A nanobody against a Nudix hydrolase domain-containing protein

The nanobody covered a patch of strand, helix and loop on a Nudix hydrolase domain-containing protein from the Patescibacteria group, a surface where hydrophobic side chains lie beside charged ones. All structures and binding effects described here are model predictions, and experiments might show something different.

Target sequence: MSKFQKIESIGIVLLNAQNKVLVVFKKMTRVWEYPQGTREVNEDPLETLKREVAEETNIKNFRLVKDFCKKTYYRFSRDKELFDKTVTYFLGMTNEEVKLSEEHEQYRWCSFEEANRLFRHENHKKVLEAVVKRLGQPLIYLD

Starting nanobody: DVQLQASGGGSVQAGGSLRLSCVASQNIDDIVYMGWYRQVPGSQRERVALILNGAIFYAGSVEGRFTISRDNAKNSIYLQMNNLKPEDSAVYYCRAYRGRPYWGQGTQVTVSS

Predicted structure:
Amino acid sequence: MSKFQKIESIGIVLLNAQNKVLVVFKKMTRVWEYPQGTREVNEDPLETLKREVAEETNIKNFRLVKDFCKKTYYRFSRDKELFDKTVTYFLGMTNEEVKLSEEHEQYRWCSFEEANRLFRHENHKKVLEAVVKRLGQPLIYLD
Amino acid sequence: DVQLQASGGGSVQAGGSLRLSCVASQNIDDIVYMGWYRQVPGSQRERVALILNGAIFYAGSVEGRFTISRDNAKNSIYLQMNNLKPEDSAVYYCRAYRGRPYWGQGTQVTVSS
């Protein structure tokens, strides 16, 4: 019980053409979050990212922004087990429309201010702050 | 077409160190995704370490012992392997992804007890 199980997740801050942030409302936890998911066995992080975005939002195409990643870290307990969770967030752009998965009730394209108000966790707010800082520099997309 | 050349393998005693190198045929600045895999005969290749857009990921079995790095000026990635164990013995391959995967030739690492 002194050993933490590791969870490695990949997430993304997706922006649309109006620089609105995509946030999704997860049914099970009842919180707003960025699209994210846990890596499957033998899955590369890029494969995880593409799969999770498509599964949660039906967005198939997006472009990653060069020179942005933000790793967050927190610990929690569930059912008497201890967990170390790391989420690595990337920044991307899309022009596609959202179609939610069954695990999410709602989505919103938010201003940065609105997203900040919706987030409960400081980690989500810190990721948003990092994105705002990154957007102060010229964007180069990865293909 | 990206050509990758891996080198730096060899034989070493358990607890030893090796440094693998992988050189690409072209500029790697815009290659978002590069890494190292390994394969034991009769098994599938497994991911060891990779860099995705500046984020670094390790297999659990090598975390804390191996370090991946990238030098864009030399069009190279590296794998520093410390505290090697017999179970690290394998053929190590470098990989780059640019629309599709590209693989280097393998370099043999053999760790004796």
């Amino acid at each position: 019980m002194s050993k933490f199980q590791k969870i490695e997740s990949i997430g993304i801050v997706l922006l649309n053409a109006q620089n609105k942030v995509l946030v999704v409302f997860k049914k099970m936890t009842r919180v707003w979050e960025y699209p994210q998911g846990t890596r499957e066995v033998n899955e590369d992080p890029l494969e995880t990212l593409k799969r999770e975005v498509a599964e949660e939002t039906n967005i198939k195409n997006f472009r990653l922004v060069k020179d942005f990643c933000k790793k967050t870290y927190y610990r929690f307990s569930r059912d008497k087990e201890l967990f170390d969770k790391t989420v690595t967030y990337f920044l991307g752009m899309t022009n596609e429309e959202v179609k939610l998965s069954e695990e999410h009730e709602q989505y919103r394209w938010c201003s940065f201010e609105e997203a900040n108000r919706l987030f409960r966790h400081e980690n989500h707010k810190k990721v948003l702050e990092a994105v705002v800082k990154r957007l102060g520099q010229p964007l180069i997309y990865l293909d | 077409d990206v050509q990758l050349q891996a080198s730096g393998g060899g034989s070493v005693q358990a607890g030893g160190s090796l440094r693998l190198s992988c050189v690409a045929s072209q500029n790697i600045d815009d290659i978002v995704y590069m890494g190292w895999y390994r394969q034991v005969p009769g098994s599938q290749r497994e991911r060891v370490a990779l860099i995705l857009n500046g984020a670094i990921f390790y297999a659990g079995s090598v975390e804390g012992r191996f370090t991946i790095s990238r030098d864009n000026a030399k069009n190279s990635i590296y794998l520093q392997m410390n505290n090697l164990k017999p179970e690290d013995s394998a053929v190590y391959y470098c990989r780059a992804y640019r629309g599709r995967p590209y693989w280097g030739q393998g370099t043999q690492v053999t760790v004796s007890s």

Residues are numbered sequentially along each chain, not by an antibody scheme. In the starting complex, the binder's CDR2 lay across target Ile10, Pro45, Leu46 and Phe90, while binder Tyr33, Tyr37, Arg47 and Arg95 gathered around target Asp44. Each design was compared with the parent sequence, meaning the best one up to that point.

The first design changed phenylalanine 57 to leucine in CDR2, where the ring had rested against target Glu8, Ile10, Pro45 and Thr88. Predicted binding was reduced. The nanobody could no longer be placed reliably, so there were no new contacts to interpret. Leucine is still hydrophobic, but it probably could not cover this surface as a broad, flat ring did.

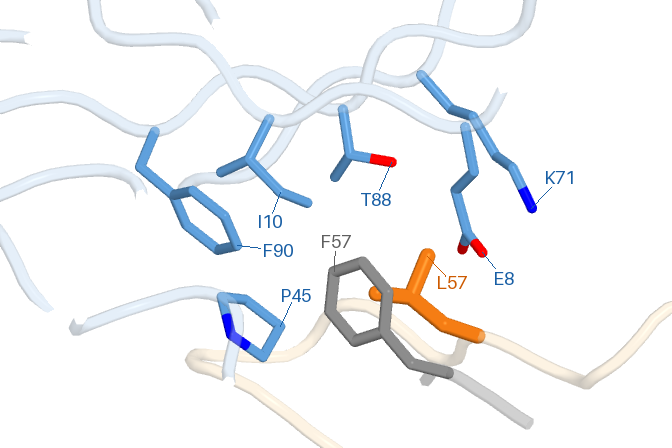
Phenylalanine 57 to leucine, with the old side chain in gray, the new one in orange, and target residues including Ile10, Pro45 and Thr88 in blue. Throughout, dashed lines are the polar contacts of just the one model drawn; the description keeps to bonds found in a majority of the models.

Also in CDR2, alanine 55 to asparagine replaced a methyl group that sat against target Cys69 and Phe90. This design was expected to be a much weaker binder. Its position on the target was uncertain, and a larger, polar side chain may simply not have fitted where the loop came so close.

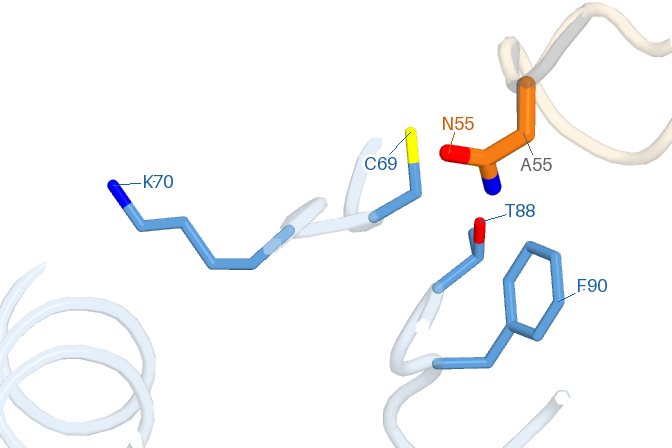
Alanine 55 to asparagine, laid onto the parent's pose, near target Cys69 and Phe90.

Leucine 52 to phenylalanine altered a CDR2 residue that touched target Pro45, Leu46 and Phe90. Predicted binding improved, and this became the parent sequence. The ring kept those contacts and also reached target Leu64, which suggested that it filled a hydrophobic hollow more completely.

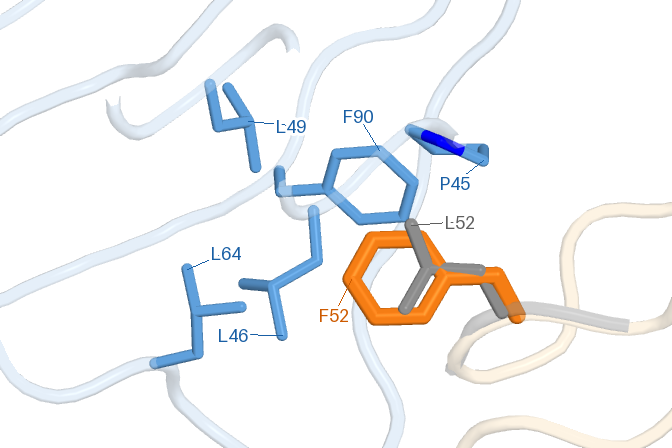
Leucine 52 to phenylalanine among target Pro45, Leu46, Leu64 and Phe90.

In CDR3, arginine 95 to tyrosine replaced a side chain that formed a salt bridge with target Asp44. The change reduced predicted binding. Tyrosine found no lasting contact with the target, and losing the positive charge opposite the aspartate was the likely cost.

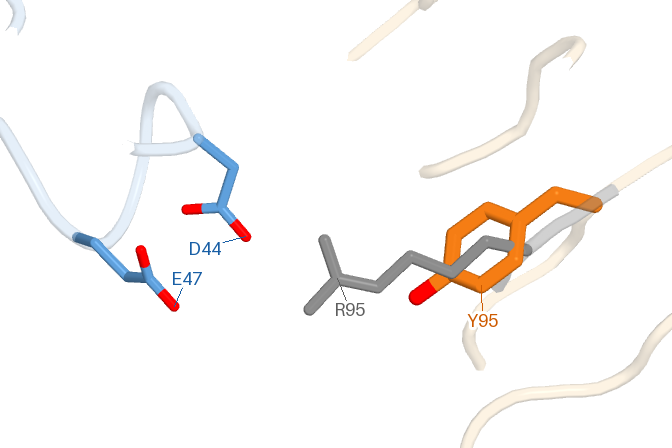
Arginine 95 to tyrosine near target Asp44 and Glu47.

Phenylalanine 57 to arginine returned to the ring that lay on target Glu8, Ile10, Pro45 and Thr88. Predicted binding was greatly reduced, and no dependable arrangement of the complex emerged. Although arginine could in principle pair with Glu8, a flexible, charged chain was presumably a poor cover for the nonpolar residues alongside it.

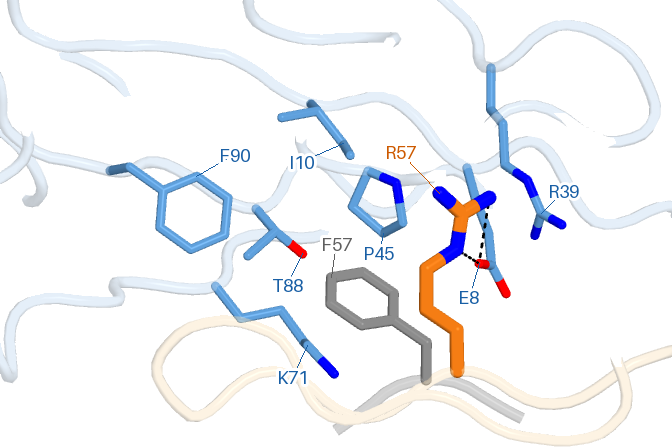
Phenylalanine 57 to arginine with target Glu8, Ile10, Arg39 and Pro45.

Proline 101 to valine changed a CDR3 residue with no stable target contact. The design was expected to be a stronger binder, and the change was carried forward with Phe52. Valine did not engage the target either, but binder Asn53 now leaned against target Lys66. Releasing proline's backbone constraint may have let the loops settle differently, though any such effect was indirect.

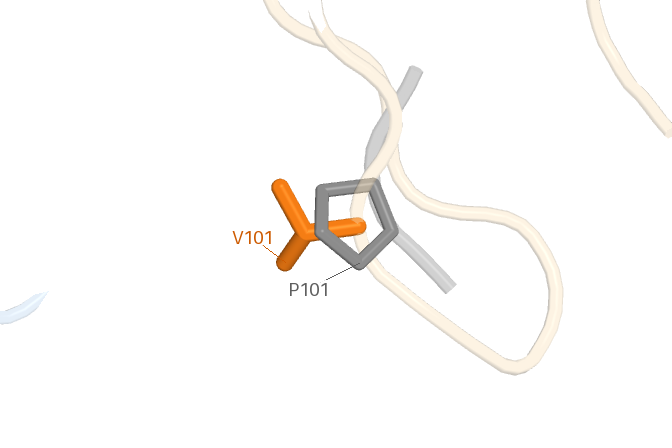
Proline 101 to valine, with no target residue close enough to draw.

Next door, arginine 100 to glutamate reversed the charge of another CDR3 residue that had no regular partner on the target. Predicted binding was essentially unchanged, and the parent sequence kept its arginine. Glutamate also went unpartnered, so charge seemed to matter little here.

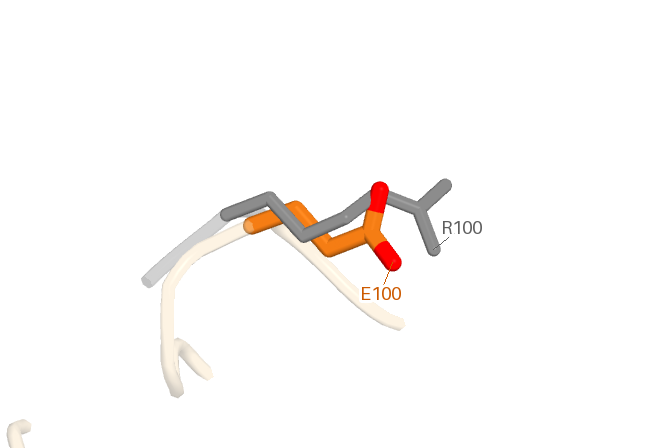
Arginine 100 to glutamate, with no target residue within drawing range.

Phenylalanine 57 to histidine put a different ring in the place bordered by target Glu8, Ile10, Pro45 and Thr88. A much weaker binder was predicted, with no trustworthy placement on the target. Histidine is smaller and more polar, so aromatic character alone was apparently not enough.

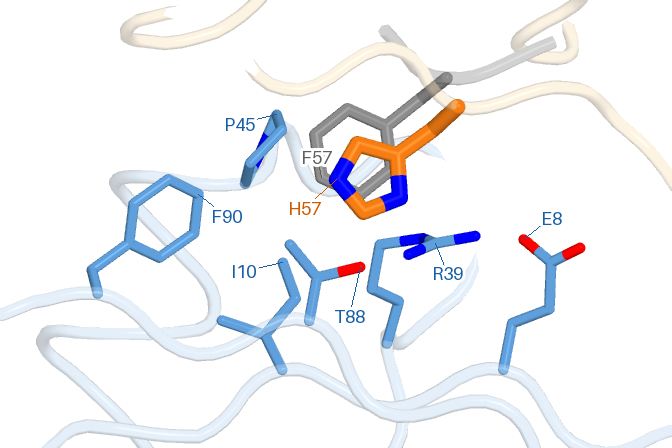
Phenylalanine 57 to histidine beside target Ile10, Pro45, Thr88 and Phe90.

In CDR1, tyrosine 33 to histidine replaced a residue that hydrogen-bonded to target Asp44 and lay against both it and Leu46. Predicted binding was reduced. Histidine only grazed Asp44, the salt bridge from binder Arg95 was lost, and binder Tyr97 came away from target Leu46. New contacts from binder Val32 to target Lys66 and Leu142 did not compensate. Tyrosine's longer reach probably helped hold the group around Asp44 together.

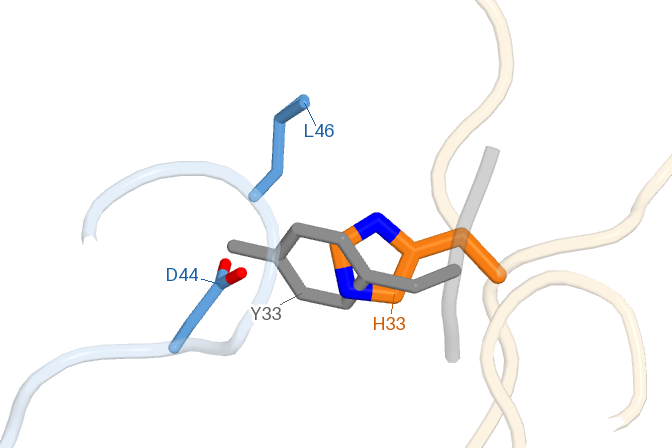
Tyrosine 33 to histidine next to target Asp44 and Leu46.

Isoleucine 31 to leucine, also in CDR1, moved the branch point of a side chain that made no consistent target contact. Predicted binding was improved, and Leu31 joined Phe52 and Val101 in the parent sequence. Leucine gained no steady contact, so the interface did not explain the result. An effect on the loop's own packing was one possibility.

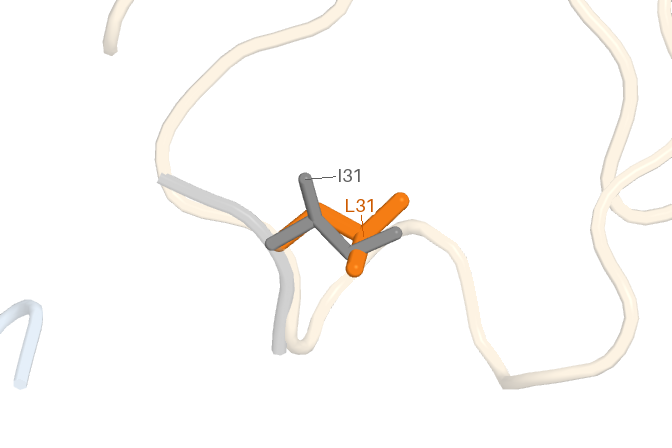
Isoleucine 31 to leucine, with no target residue near enough to show.

Phenylalanine 57 to tyrosine added a hydroxyl to a ring that by now touched target Phe90 as well as Glu8, Ile10, Pro45 and Thr88. Predicted binding fell sharply. Tyrosine kept only Pro45, and the binder also lost the hydrogen bond from its Gln44 to target Asn42, the salt bridge from its Arg47 to target Glu8, and the contact from its Asn53 to target Lys66. The site seemed unable to accommodate the hydroxyl without shifting the nanobody.

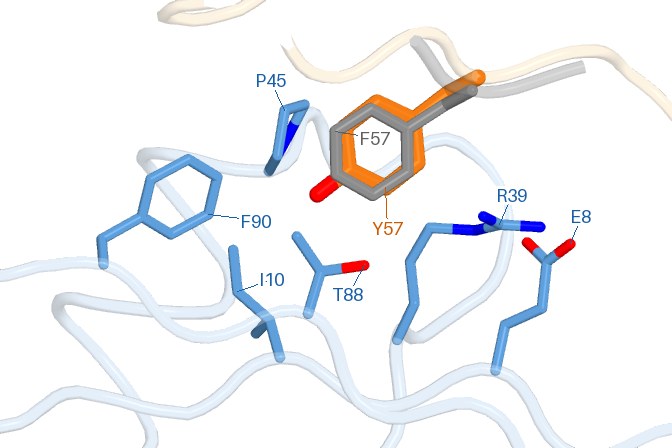
Phenylalanine 57 to tyrosine with target Glu8, Ile10, Pro45 and Phe90.

Alanine 55 to isoleucine put a larger hydrophobic group where the methyl met target Cys69 and Phe90. The result was expected to be a far weaker binder, and its docking was uncertain. Since polar asparagine and nonpolar isoleucine both fared badly, lack of room was the simplest explanation.

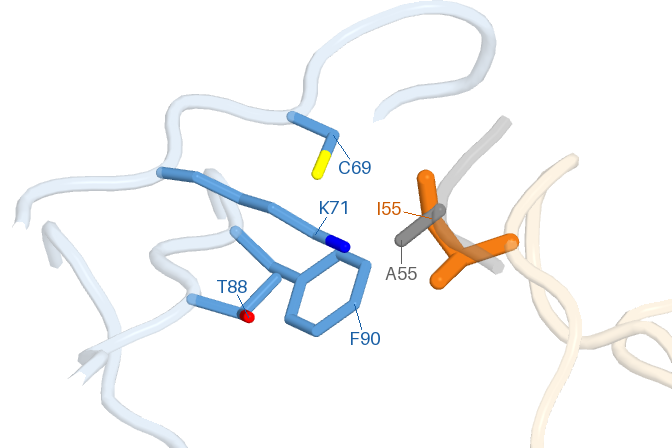
Alanine 55 to isoleucine near target Cys69, Lys71 and Phe90.

Leucine 50 to tryptophan enlarged a CDR2 side chain that rested on target Pro45. This greatly reduced predicted binding. Tryptophan still touched Pro45, and binder Val32 picked up target Leu142, but the hydrogen bonds from binder Tyr33 and Gln44 to target Asp44 and Asn42 disappeared, as did binder Asn53's contact with target Lys66. The bulky indole probably acted as a wedge.

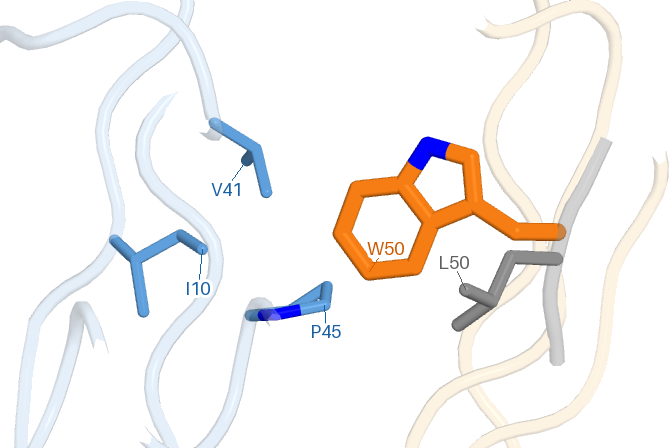
Leucine 50 to tryptophan beside target Ile10, Val41 and Pro45.

Aspartate 29 to tryptophan changed a CDR1 residue whose backbone hydrogen-bonded to target Lys66. Predicted binding was much reduced. The backbone bond survived and the indole settled against the lysine, while binder Asn53 lost its contact there. The negative charge may have been more useful near Lys66 than the added packing, although no salt bridge had been seen.

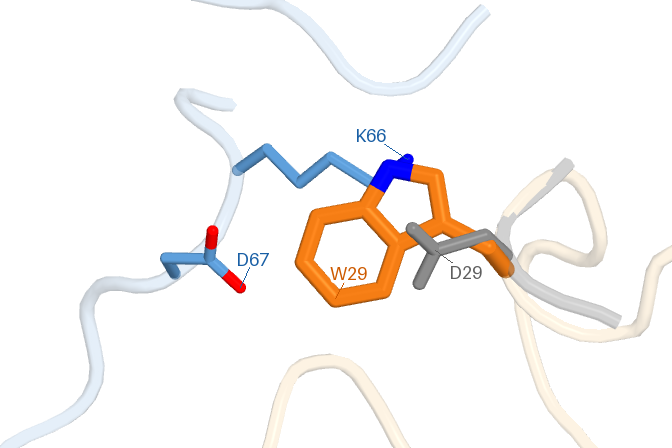
Aspartate 29 to tryptophan near target Lys66 and Asp67.

Phenylalanine 52 to tyrosine added a hydroxyl to the ring lying among target Pro45, Leu46, Leu64 and Phe90. The prediction was for a much weaker binder. Both this ring and binder Tyr97 lost target Leu46, and binder Gln44 and Arg47 parted from target Asn42 and Glu8. Arg47 instead bonded to the backbone of target Glu43, and binder Val32 met target Lys66 and Leu142. A polar group in a hydrophobic hollow had likely forced a poorer fit.

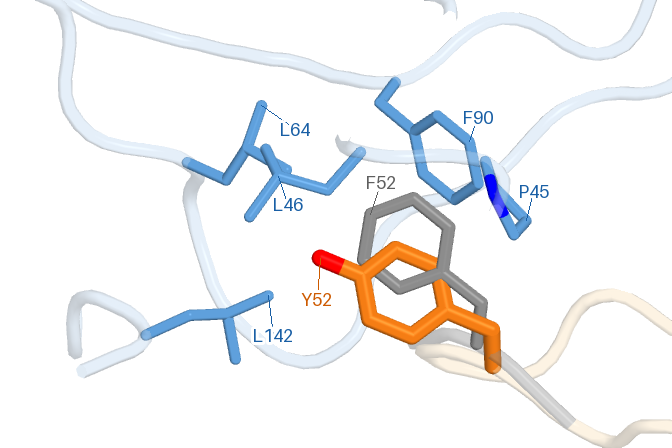
Phenylalanine 52 to tyrosine among target Pro45, Leu46, Leu64 and Phe90.

Aspartate 29 to histidine placed a small polar ring on the residue whose backbone bonded to target Lys66. Predicted binding was strongly reduced. Like tryptophan, histidine kept the bond and lay against the lysine. Both results pointed to something aspartate itself supplied, perhaps its charge or its influence on the shape of CDR1.

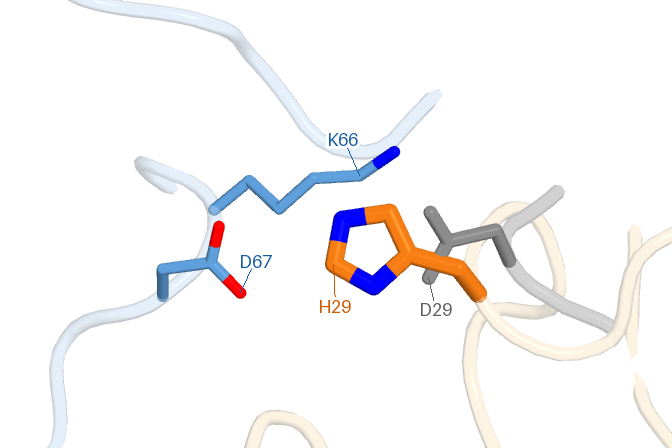
Aspartate 29 to histidine near target Lys66 and Asp67.

The best design overall combined leucine 52 to phenylalanine, proline 101 to valine and isoleucine 31 to leucine. It was expected to be a much stronger binder than the starting nanobody, and its interface was modelled with confidence.

Final nanobody: DVQLQASGGGSVQAGGSLRLSCVASQNIDDLVYMGWYRQVPGSQRERVALIFNGAIFYAGSVEGRFTISRDNAKNSIYLQMNNLKPEDSAVYYCRAYRGRVYWGQGTQVTVSS

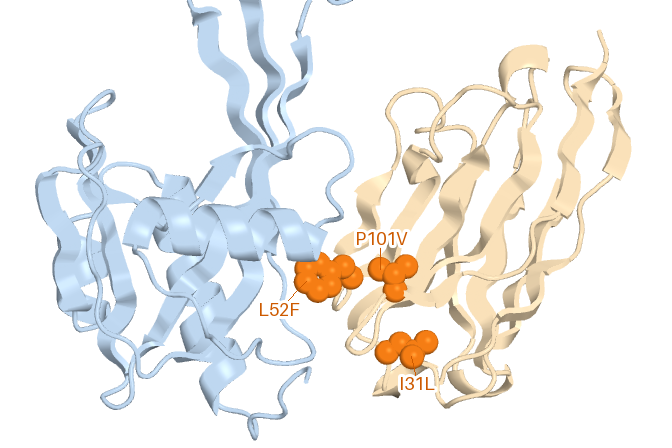
The whole final complex, with the target in pale blue, the binder in pale orange and the changed side chains as orange spheres.

Against this target, the predictions favored a closely fitted, hydrophobic CDR2. That meant phenylalanine at binder position 52 against target Pro45, Leu46, Leu64 and Phe90, another at 57 over target Ile10, Pro45 and Thr88, a small alanine at 55 and a moderately sized leucine at 50. Binder Asn53, which was never varied, tied this loop to the backbone of target Val65, Asp67 and Phe68.

Around that core, the predictions favored binder Tyr33 and Arg95 as partners for target Asp44, and binder Asp29 near target Lys66. Binder Leu31 and Val101 helped without steady target contacts of their own. The changes to avoid were a hydroxyl on either phenylalanine, a smaller or charged side chain at 57, extra bulk at 50 or 55, a ring at 29, and loss of the hydrogen bond or salt bridge to target Asp44.